# A nanobody against a helical face of a fungal SGNH esterase domain

An aspartate on an exposed helix marked the centre of this site, offering hydrogen bonds beside a stretch of small and hydrophobic side chains. It belonged to the SGNH hydrolase-type esterase domain-containing protein of Sphagnurus paluster, and the binder was a 114-residue nanobody. All structures, and all gains, losses and neutral effects described here, were computed estimates rather than measurements.

Target sequence: MDTATFAANLEGLTKIVQNAGCSPILVTSLCRRTFTGSTLTDILAPYSDQTIAIAKKLGLPLLPLLADCRAYVQKLGKGNAQQFNFDYDTTNKDTTHLNALGWKYFGRMVADEVKKNVPALAANIKADDALSAKIAAGTL

Starting nanobody: QVQLVESGGGLVQVGGSLRLSCVVSGSVDSMPLIGWYRQAPGKRREMVADILSSGLSFYAGSVKGRFTISRDNAKKTSYLQMNNVKPEDTGVYYCRLLYGGDYWGQGTQVTVSS

The predicted pose of the binder on its target:
Amino acid sequence: MDTATFAANLEGLTKIVQNAGCSPILVTSLCRRTFTGSTLTDILAPYSDQTIAIAKKLGLPLLPLLADCRAYVQKLGKGNAQQFNFDYDTTNKDTTHLNALGWKYFGRMVADEVKKNVPALAANIKADDALSAKIAAGTL
Amino acid sequence: QVQLVESGGGLVQVGGSLRLSCVVSGSVDSMPLIGWYRQAPGKRREMVADILSSGLSFYAGSVKGRFTISRDNAKKTSYLQMNNVKPEDTGVYYCRLLYGGDYWGQGTQVTVSS
């Protein structure tokens, strides 16, 4: 799907949600765990850019998950980041889907983003300072 | 760690031009969103301009048509070209980078003299 089609579809869906009386929150994509050498490879930035542009256009909250995920995964490095792969205990080739450890860590990342970027929901977000500190430090 | 250093601030006469630079250093592999904010005395810090990795740019209404944001990914640098400056453009200009959280520079003073 090209980025123009993605942007049109995302804006259309966002307006459908608004028309239903809801207040949407836009979220950029989770990064993949693909590396070229020691450098995290990124093919999702164009889609993240369009998501950000739509949030700015419509005045809606944004969770910058791609940027936060990339920063964290780059700090971890390939070896540590592979521990989040859905197939870690078998073929260890799925650099997109998450296992339970990945759900825990990236779920915390999203929770922290909501607390920071969506003030109306901040009080509803439970803290886990130890886990948040690991994410900030780029550790497991 | 990530550091942002602004430069290019100073005194400029009304109607004049000034170019600000922000150099990003440290463990940074990309600049997903980099931008400029400003704060006048007694006022809140406000967005001036943002630029995305694709080059897509956004501006506050008060500076549209007068200011231009750009970026040089190889130099990890963002620029703010300020043309036709007005007294209300006076303030401290901060560079902001979104990369695993928000990073801010220490700011550079811009003073527009009448």

Numbering runs sequentially along each chain, without an antibody scheme. At the start, the binder's CDR1 met target Ala67 and Arg70, CDR2 lay along the helix from Asp49 to Lys56, and CDR3 reached Pro64, Asp68, Ala71 and Lys116. Every substitution was in the binder, and each mutant was compared with the parent sequence, meaning the best design up to that point.

## The flank around target Ile52 and Lys56

D50T replaced a CDR2 aspartate that packed against target Lys56 and formed a salt bridge with it. Predicted affinity was far lower, and no reliable complex emerged. Threonine is uncharged, so losing the ion pair was the likely cause.

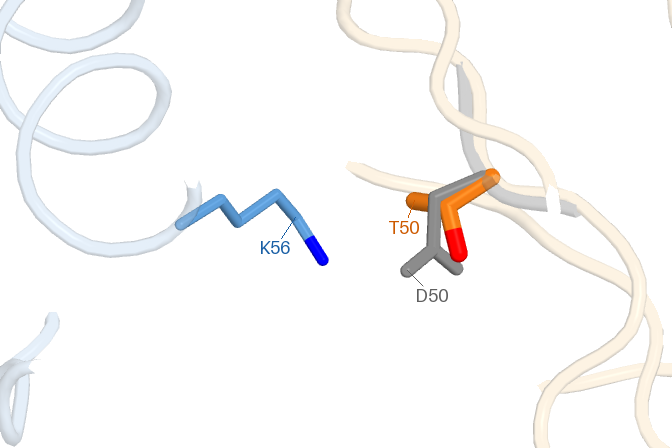
D50T beside target Lys56, with the old side chain gray, the new one orange and target residues blue. Dashes in these pictures mark polar contacts in a single prediction; only those that persist from model to model count as bonds in the text.

L52F+Y99A+G100L changed Leu52, which rested on target Asp49 and Ile52, together with CDR3 Tyr99, on target Ala71, and Gly100, which grazed target Ala67, Asp68 and Ala71. The combination was predicted to impair binding severely, leaving the pose uncertain. Crowding at 52 or 100 and lost packing at 99 were all plausible.

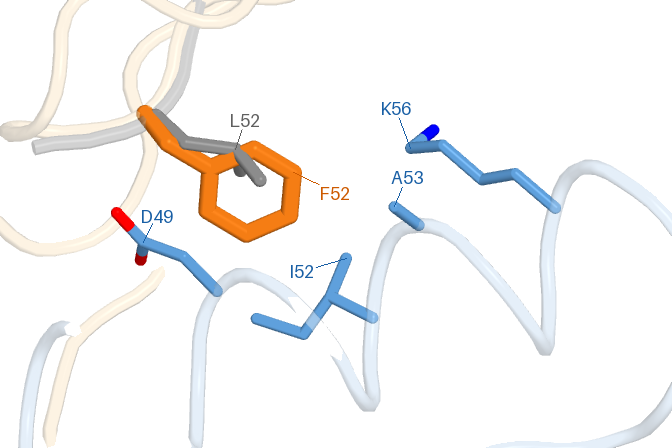
L52F with target Asp49, Ile52, Ala53 and Lys56.

L33P altered a CDR1 leucine that only brushed target Ile52 and Lys56. Predicted affinity was higher, and this mutant became the parent sequence. Pro33 made no lasting contact, but the pose shifted: binder Asp29 packed on target Arg70, and binder Tyr99 on target Ile52 and Leu62. Binder Pro32 and Asp50 lost their packing, and Ser53 its hydrogen bond to target Asp49. The benefit was probably indirect, perhaps through loop shape.

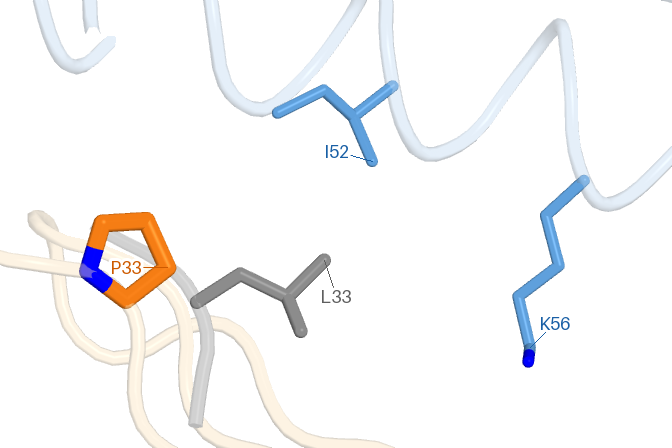
L33P near target Ile52 and Lys56.

## CDR2 along the Asp49 helix

S53L+S54G+S57T replaced three CDR2 serines. Ser53 lightly touched target Ala45 and Asp49, Ser54 packed on Pro46 and hydrogen-bonded to Asp49, and Ser57 had no steady partner. Predicted affinity was essentially unchanged, so the parent sequence stayed. Leu53 packed on target Ala45 and Leu66, while the backbone of binder Gly54, Gly55 and Leu56 bonded to Asp49. These gains may have offset the loss of the Ser54 side chain.

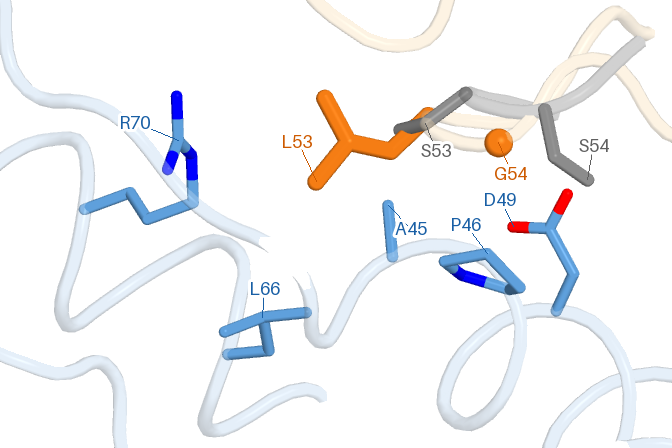
S53L and S54G with target Ala45, Pro46, Asp49, Leu66 and Arg70.

P33L+S53L+S57A combined the same leucine at 53, near target Ala45 and Asp49, with changes at two positions lacking steady contacts. It was predicted to impair binding greatly, and no dependable pose was found. The parent's contacts did not explain so large a drop.

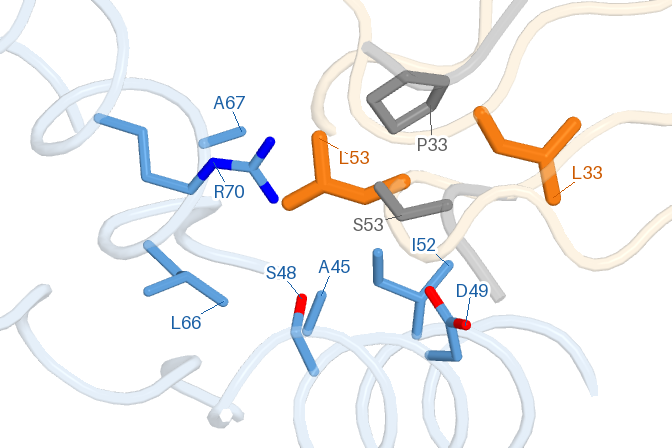
S53L and P33L with target Ala45, Asp49, Ile52 and Leu66.

P33L+S53L+G101N repeated the first two substitutions and changed CDR3 Gly101, which had no stable contact in this parent. Predicted affinity was much lower, with the complex unresolved. Both mutants pairing Leu33 with Leu53 thus fared badly, which suggested that this background needed the proline, though neither isolated it.

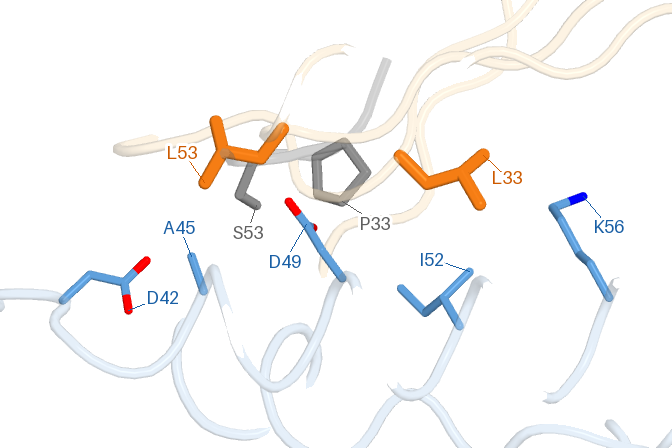
S53L and P33L near target Ala45, Asp49, Ile52 and Lys56.

V28I+L52Y+S54Y enlarged Val28, which had no steady partner, and Leu52 and Ser54, which both met target Asp49. A large impairment of binding was predicted, without a trustworthy pose. The tyrosines may have kept CDR2 from approaching the helix closely.

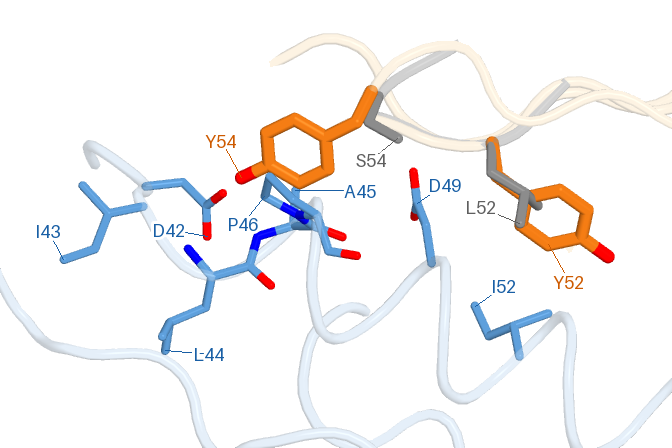
L52Y and S54Y with target Ala45, Pro46, Asp49 and Ile52.

## The hydrophobic contacts of CDR2 and CDR3

Y99W exchanged the tyrosine that now lay on target Ile52, Leu62 and Pro64. Predicted affinity was far lower, and the binder found no settled position. Aromatic character alone was insufficient, and the broader indole probably fitted this surface poorly.

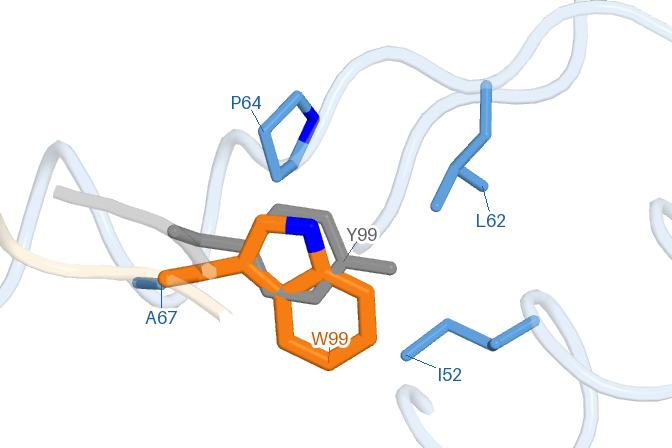
Y99W with target Ile52, Leu62, Pro64 and Ala67.

S27Q+L52K+Y99R changed CDR1 Ser27, which touched target Lys75, along with Leu52 and Tyr99, which both packed on target Ile52. Together they were predicted to impair binding sharply, and no convincing complex formed. Placing positive charges against a nonpolar side chain was a likely cost, even with target Asp49 nearby.

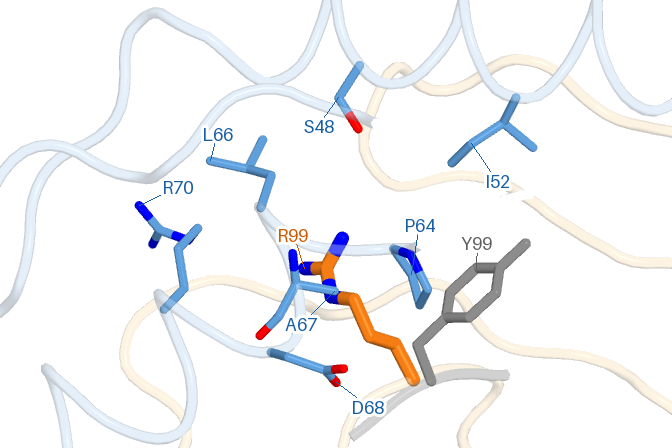
Y99R with target Ile52, Pro64, Ala67 and Asp68.

F58P removed the CDR2 ring that covered target Ala53 and Lys56. Predicted affinity was much lower, with no clear pose. Proline could have both sacrificed that packing and distorted the backbone.

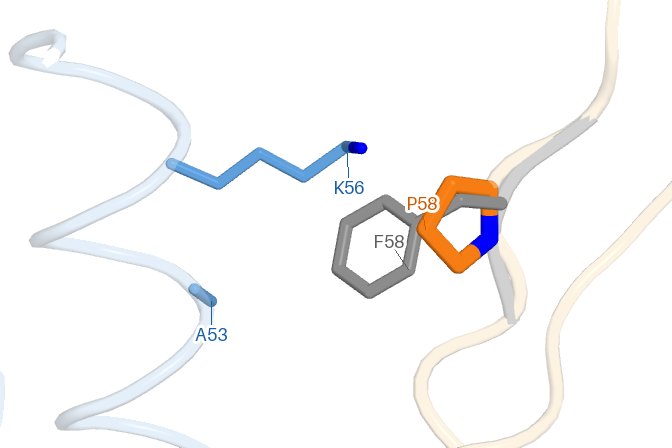
F58P beside target Ala53 and Lys56.

L52Y alone replaced the leucine lying against target Asp49 and Ile52. It too was predicted to impair binding severely, leaving the arrangement undefined. This substitution was therefore enough to account for the earlier V28I+L52Y+S54Y result, and the space probably suited a compact aliphatic group better than a ring.

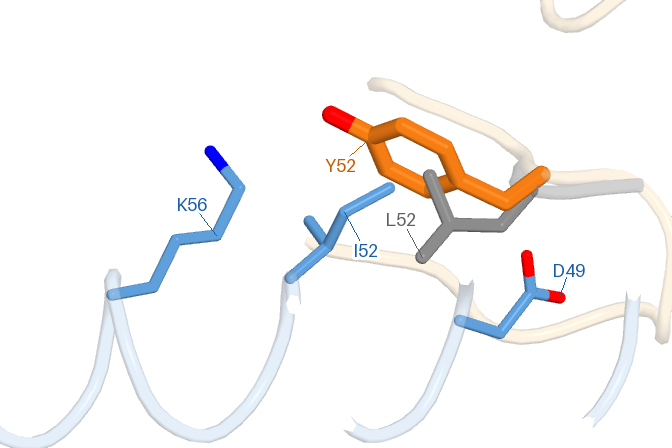
L52Y with target Asp49, Ile52 and Lys56.

D29E+S53V+Y99D lengthened the acid paired with target Arg70, changed the lightly engaged Ser53, and replaced the tyrosine on target Ile52, Leu62 and Pro64. The mutant had far lower predicted affinity and no credible pose. An aspartate facing that hydrophobic patch was one suspect, but the effects could not be separated.

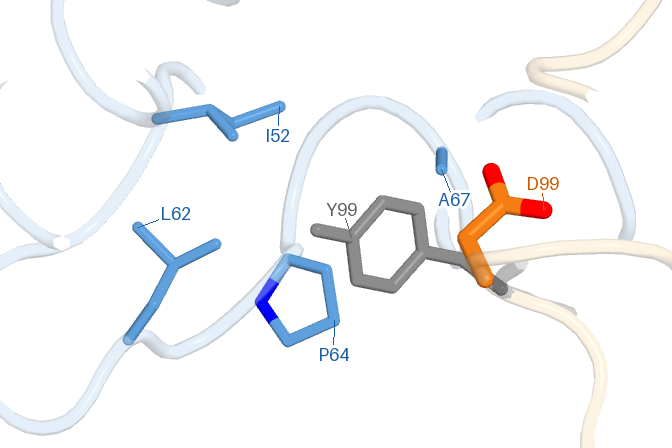
Y99D with target Ile52, Leu62, Pro64 and Ala67.

F58G deleted the side chain resting on target Ala53 and Lys56. Binding was predicted to be greatly impaired, again without a defined complex. Flexible glycine and rigid proline both lacked the ring, which pointed to lost packing as their shared problem.

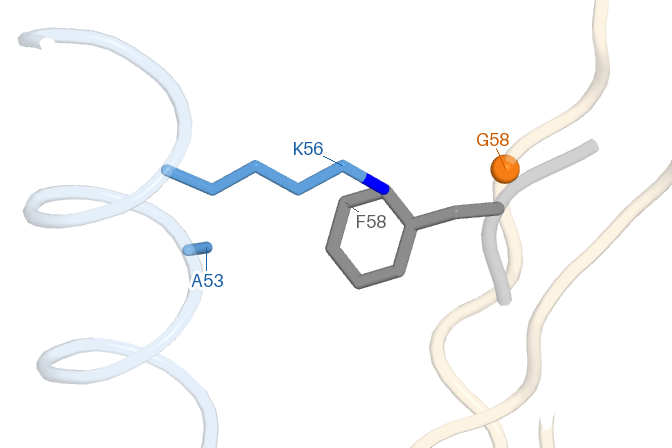
F58G beside target Ala53 and Lys56.

## From the Ala45–Arg70 patch to the CDR3 edge

S53W put tryptophan where serine had just skimmed target Ala45 and Asp49. It was predicted to improve binding and was carried forward. Trp53 packed on target Ala45, Leu66, Ala67 and Arg70, with a backbone hydrogen bond to Asp49. Binder Ser30 bonded to Arg70, while Asp29 lost its packing there but kept the salt bridge. The indole probably helped by covering a largely nonpolar patch that serine could not reach.

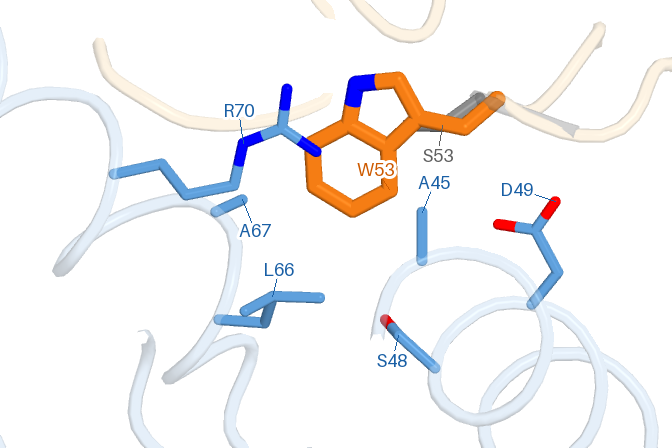
S53W with target Ala45, Asp49, Leu66, Ala67 and Arg70.

D29E+L52K+S54N altered Asp29, which met target Arg70 and Gln74, and the Leu52 and Ser54 contacts around target Asp49. Predicted affinity was far lower, and the pose was indeterminate. Every replacement of Leu52 had accompanied a large loss, making lysine a likely contributor here.

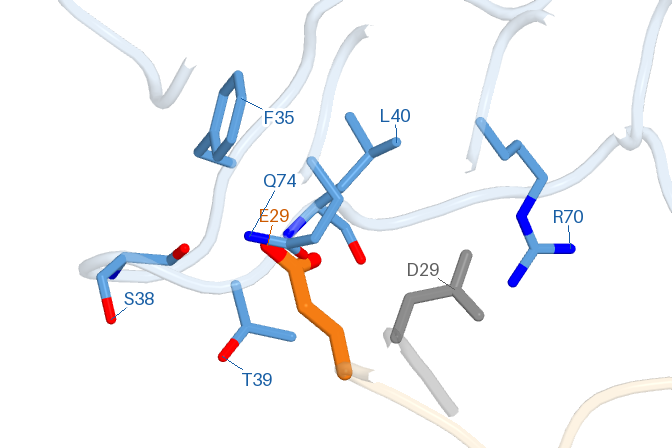
D29E near target Leu40, Arg70 and Gln74.

S30Q+P32F+P33L rebuilt CDR1, where Ser30 hydrogen-bonded to target Arg70 and neither proline had a steady contact. Predicted affinity was higher, giving a new parent sequence. In a shifted pose, Phe32 covered target Ala45, Leu66, Ala67 and Arg70, Gln30 touched Asp42, and Leu33 grazed Ile52 and Lys56. Binder Trp53 left target Leu66 and Ala67 for Pro46 and Asp49, and binder Asp50 regained its packing on Lys56. Sharing the surface between two rings may have helped, although no substitution was tested separately. Pro33 was dispensable in this background.

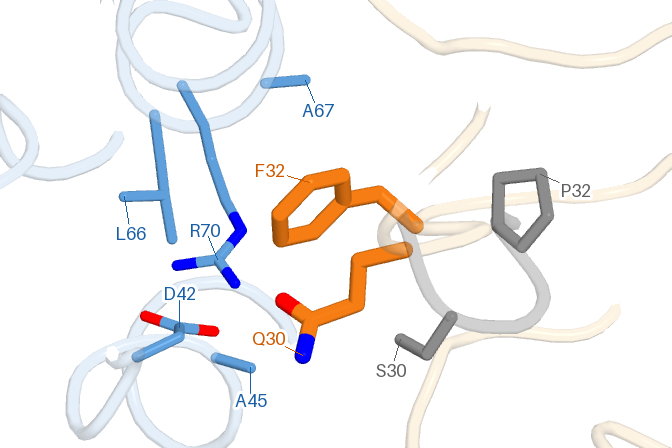
P32F and S30Q with target Asp42, Ala45, Leu66, Ala67 and Arg70.

F32I+G100W+D102E replaced that phenylalanine, the glycine skirting target Ala67, Asp68 and Ala71, and the aspartate paired with target Lys116. The set was predicted to impair binding heavily and gave no reliable structure. Reduced coverage at 32, crowding at 100 or a displaced charge at 102 could each have contributed.

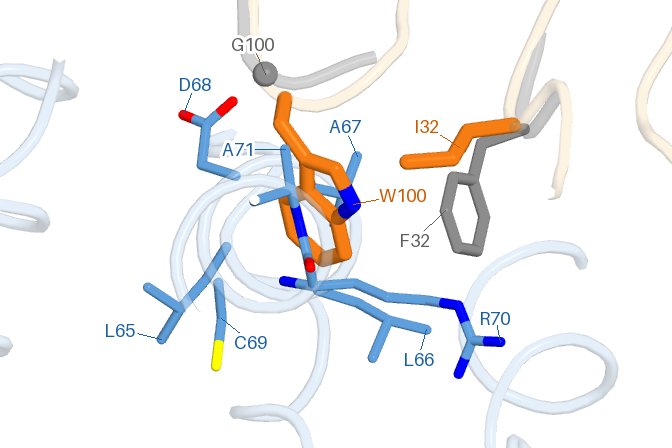
F32I and G100W with target Leu66, Ala67, Asp68, Arg70 and Ala71.

G101K added a lysine where the glycine backbone now hydrogen-bonded to target Asp68. Predicted affinity was much lower, with no secure pose. Despite the nearby acid, lysine may have strained the loop or been repelled by target Lys116.

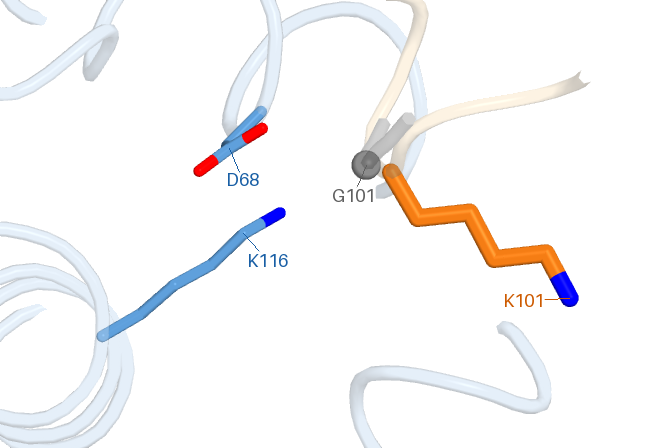
G101K near target Asp68 and Lys116.

## The interface as a whole

The best design was the S30Q+P32F+P33L mutant, which differed from the start by S30Q+P32F+S53W because Leu33 had been restored. Its predicted affinity was far higher than that of the starting nanobody, and its interface was modelled with confidence.

Final nanobody: QVQLVESGGGLVQVGGSLRLSCVVSGSVDQMFLIGWYRQAPGKRREMVADILWSGLSFYAGSVKGRFTISRDNAKKTSYLQMNNVKPEDTGVYYCRLLYGGDYWGQGTQVTVSS

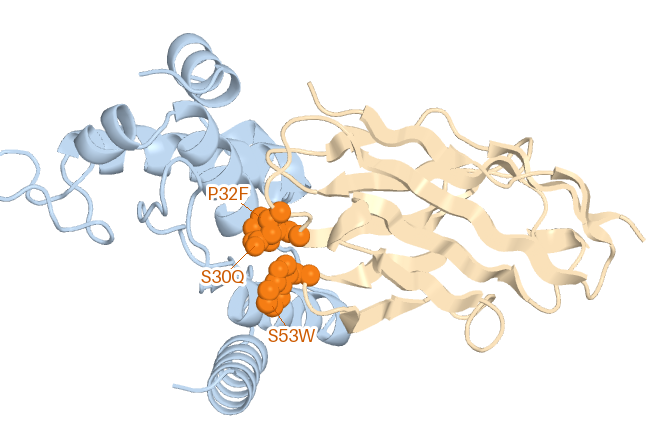
The final complex, with the target pale blue, the binder pale orange and side chains differing from the start as orange spheres.

The predictions favored aromatic cover from binder Phe32 over target Ala45, Leu66, Ala67 and Arg70, and from Trp53 over Ala45, Pro46 and Asp49. Target Asp49 also took hydrogen bonds from the CDR2 backbone and a small residue at 54. Further along that helix, the models preferred binder Leu52 against target Ile52, and binder Phe58 and Asp50 against target Lys56. Binder Asp29 and Asp102 paired with target Arg70 and Lys116, though neither was varied alone. In CDR3, Leu98 lay on target Pro64, Tyr99 on Ala71 and the Gly101 backbone against Asp68.

Single substitutions argued against removing the charge at binder position 50 or the ring at 58, and against tyrosine at 52, tryptophan at 99 or lysine at 101. Combined mutants cast weaker doubt on bulk at 54 and 100 and on charge at 52 and 99. Overall, the predictions favored keeping the established contacts and adding aromatic surface at the loosely engaged positions facing Ala45.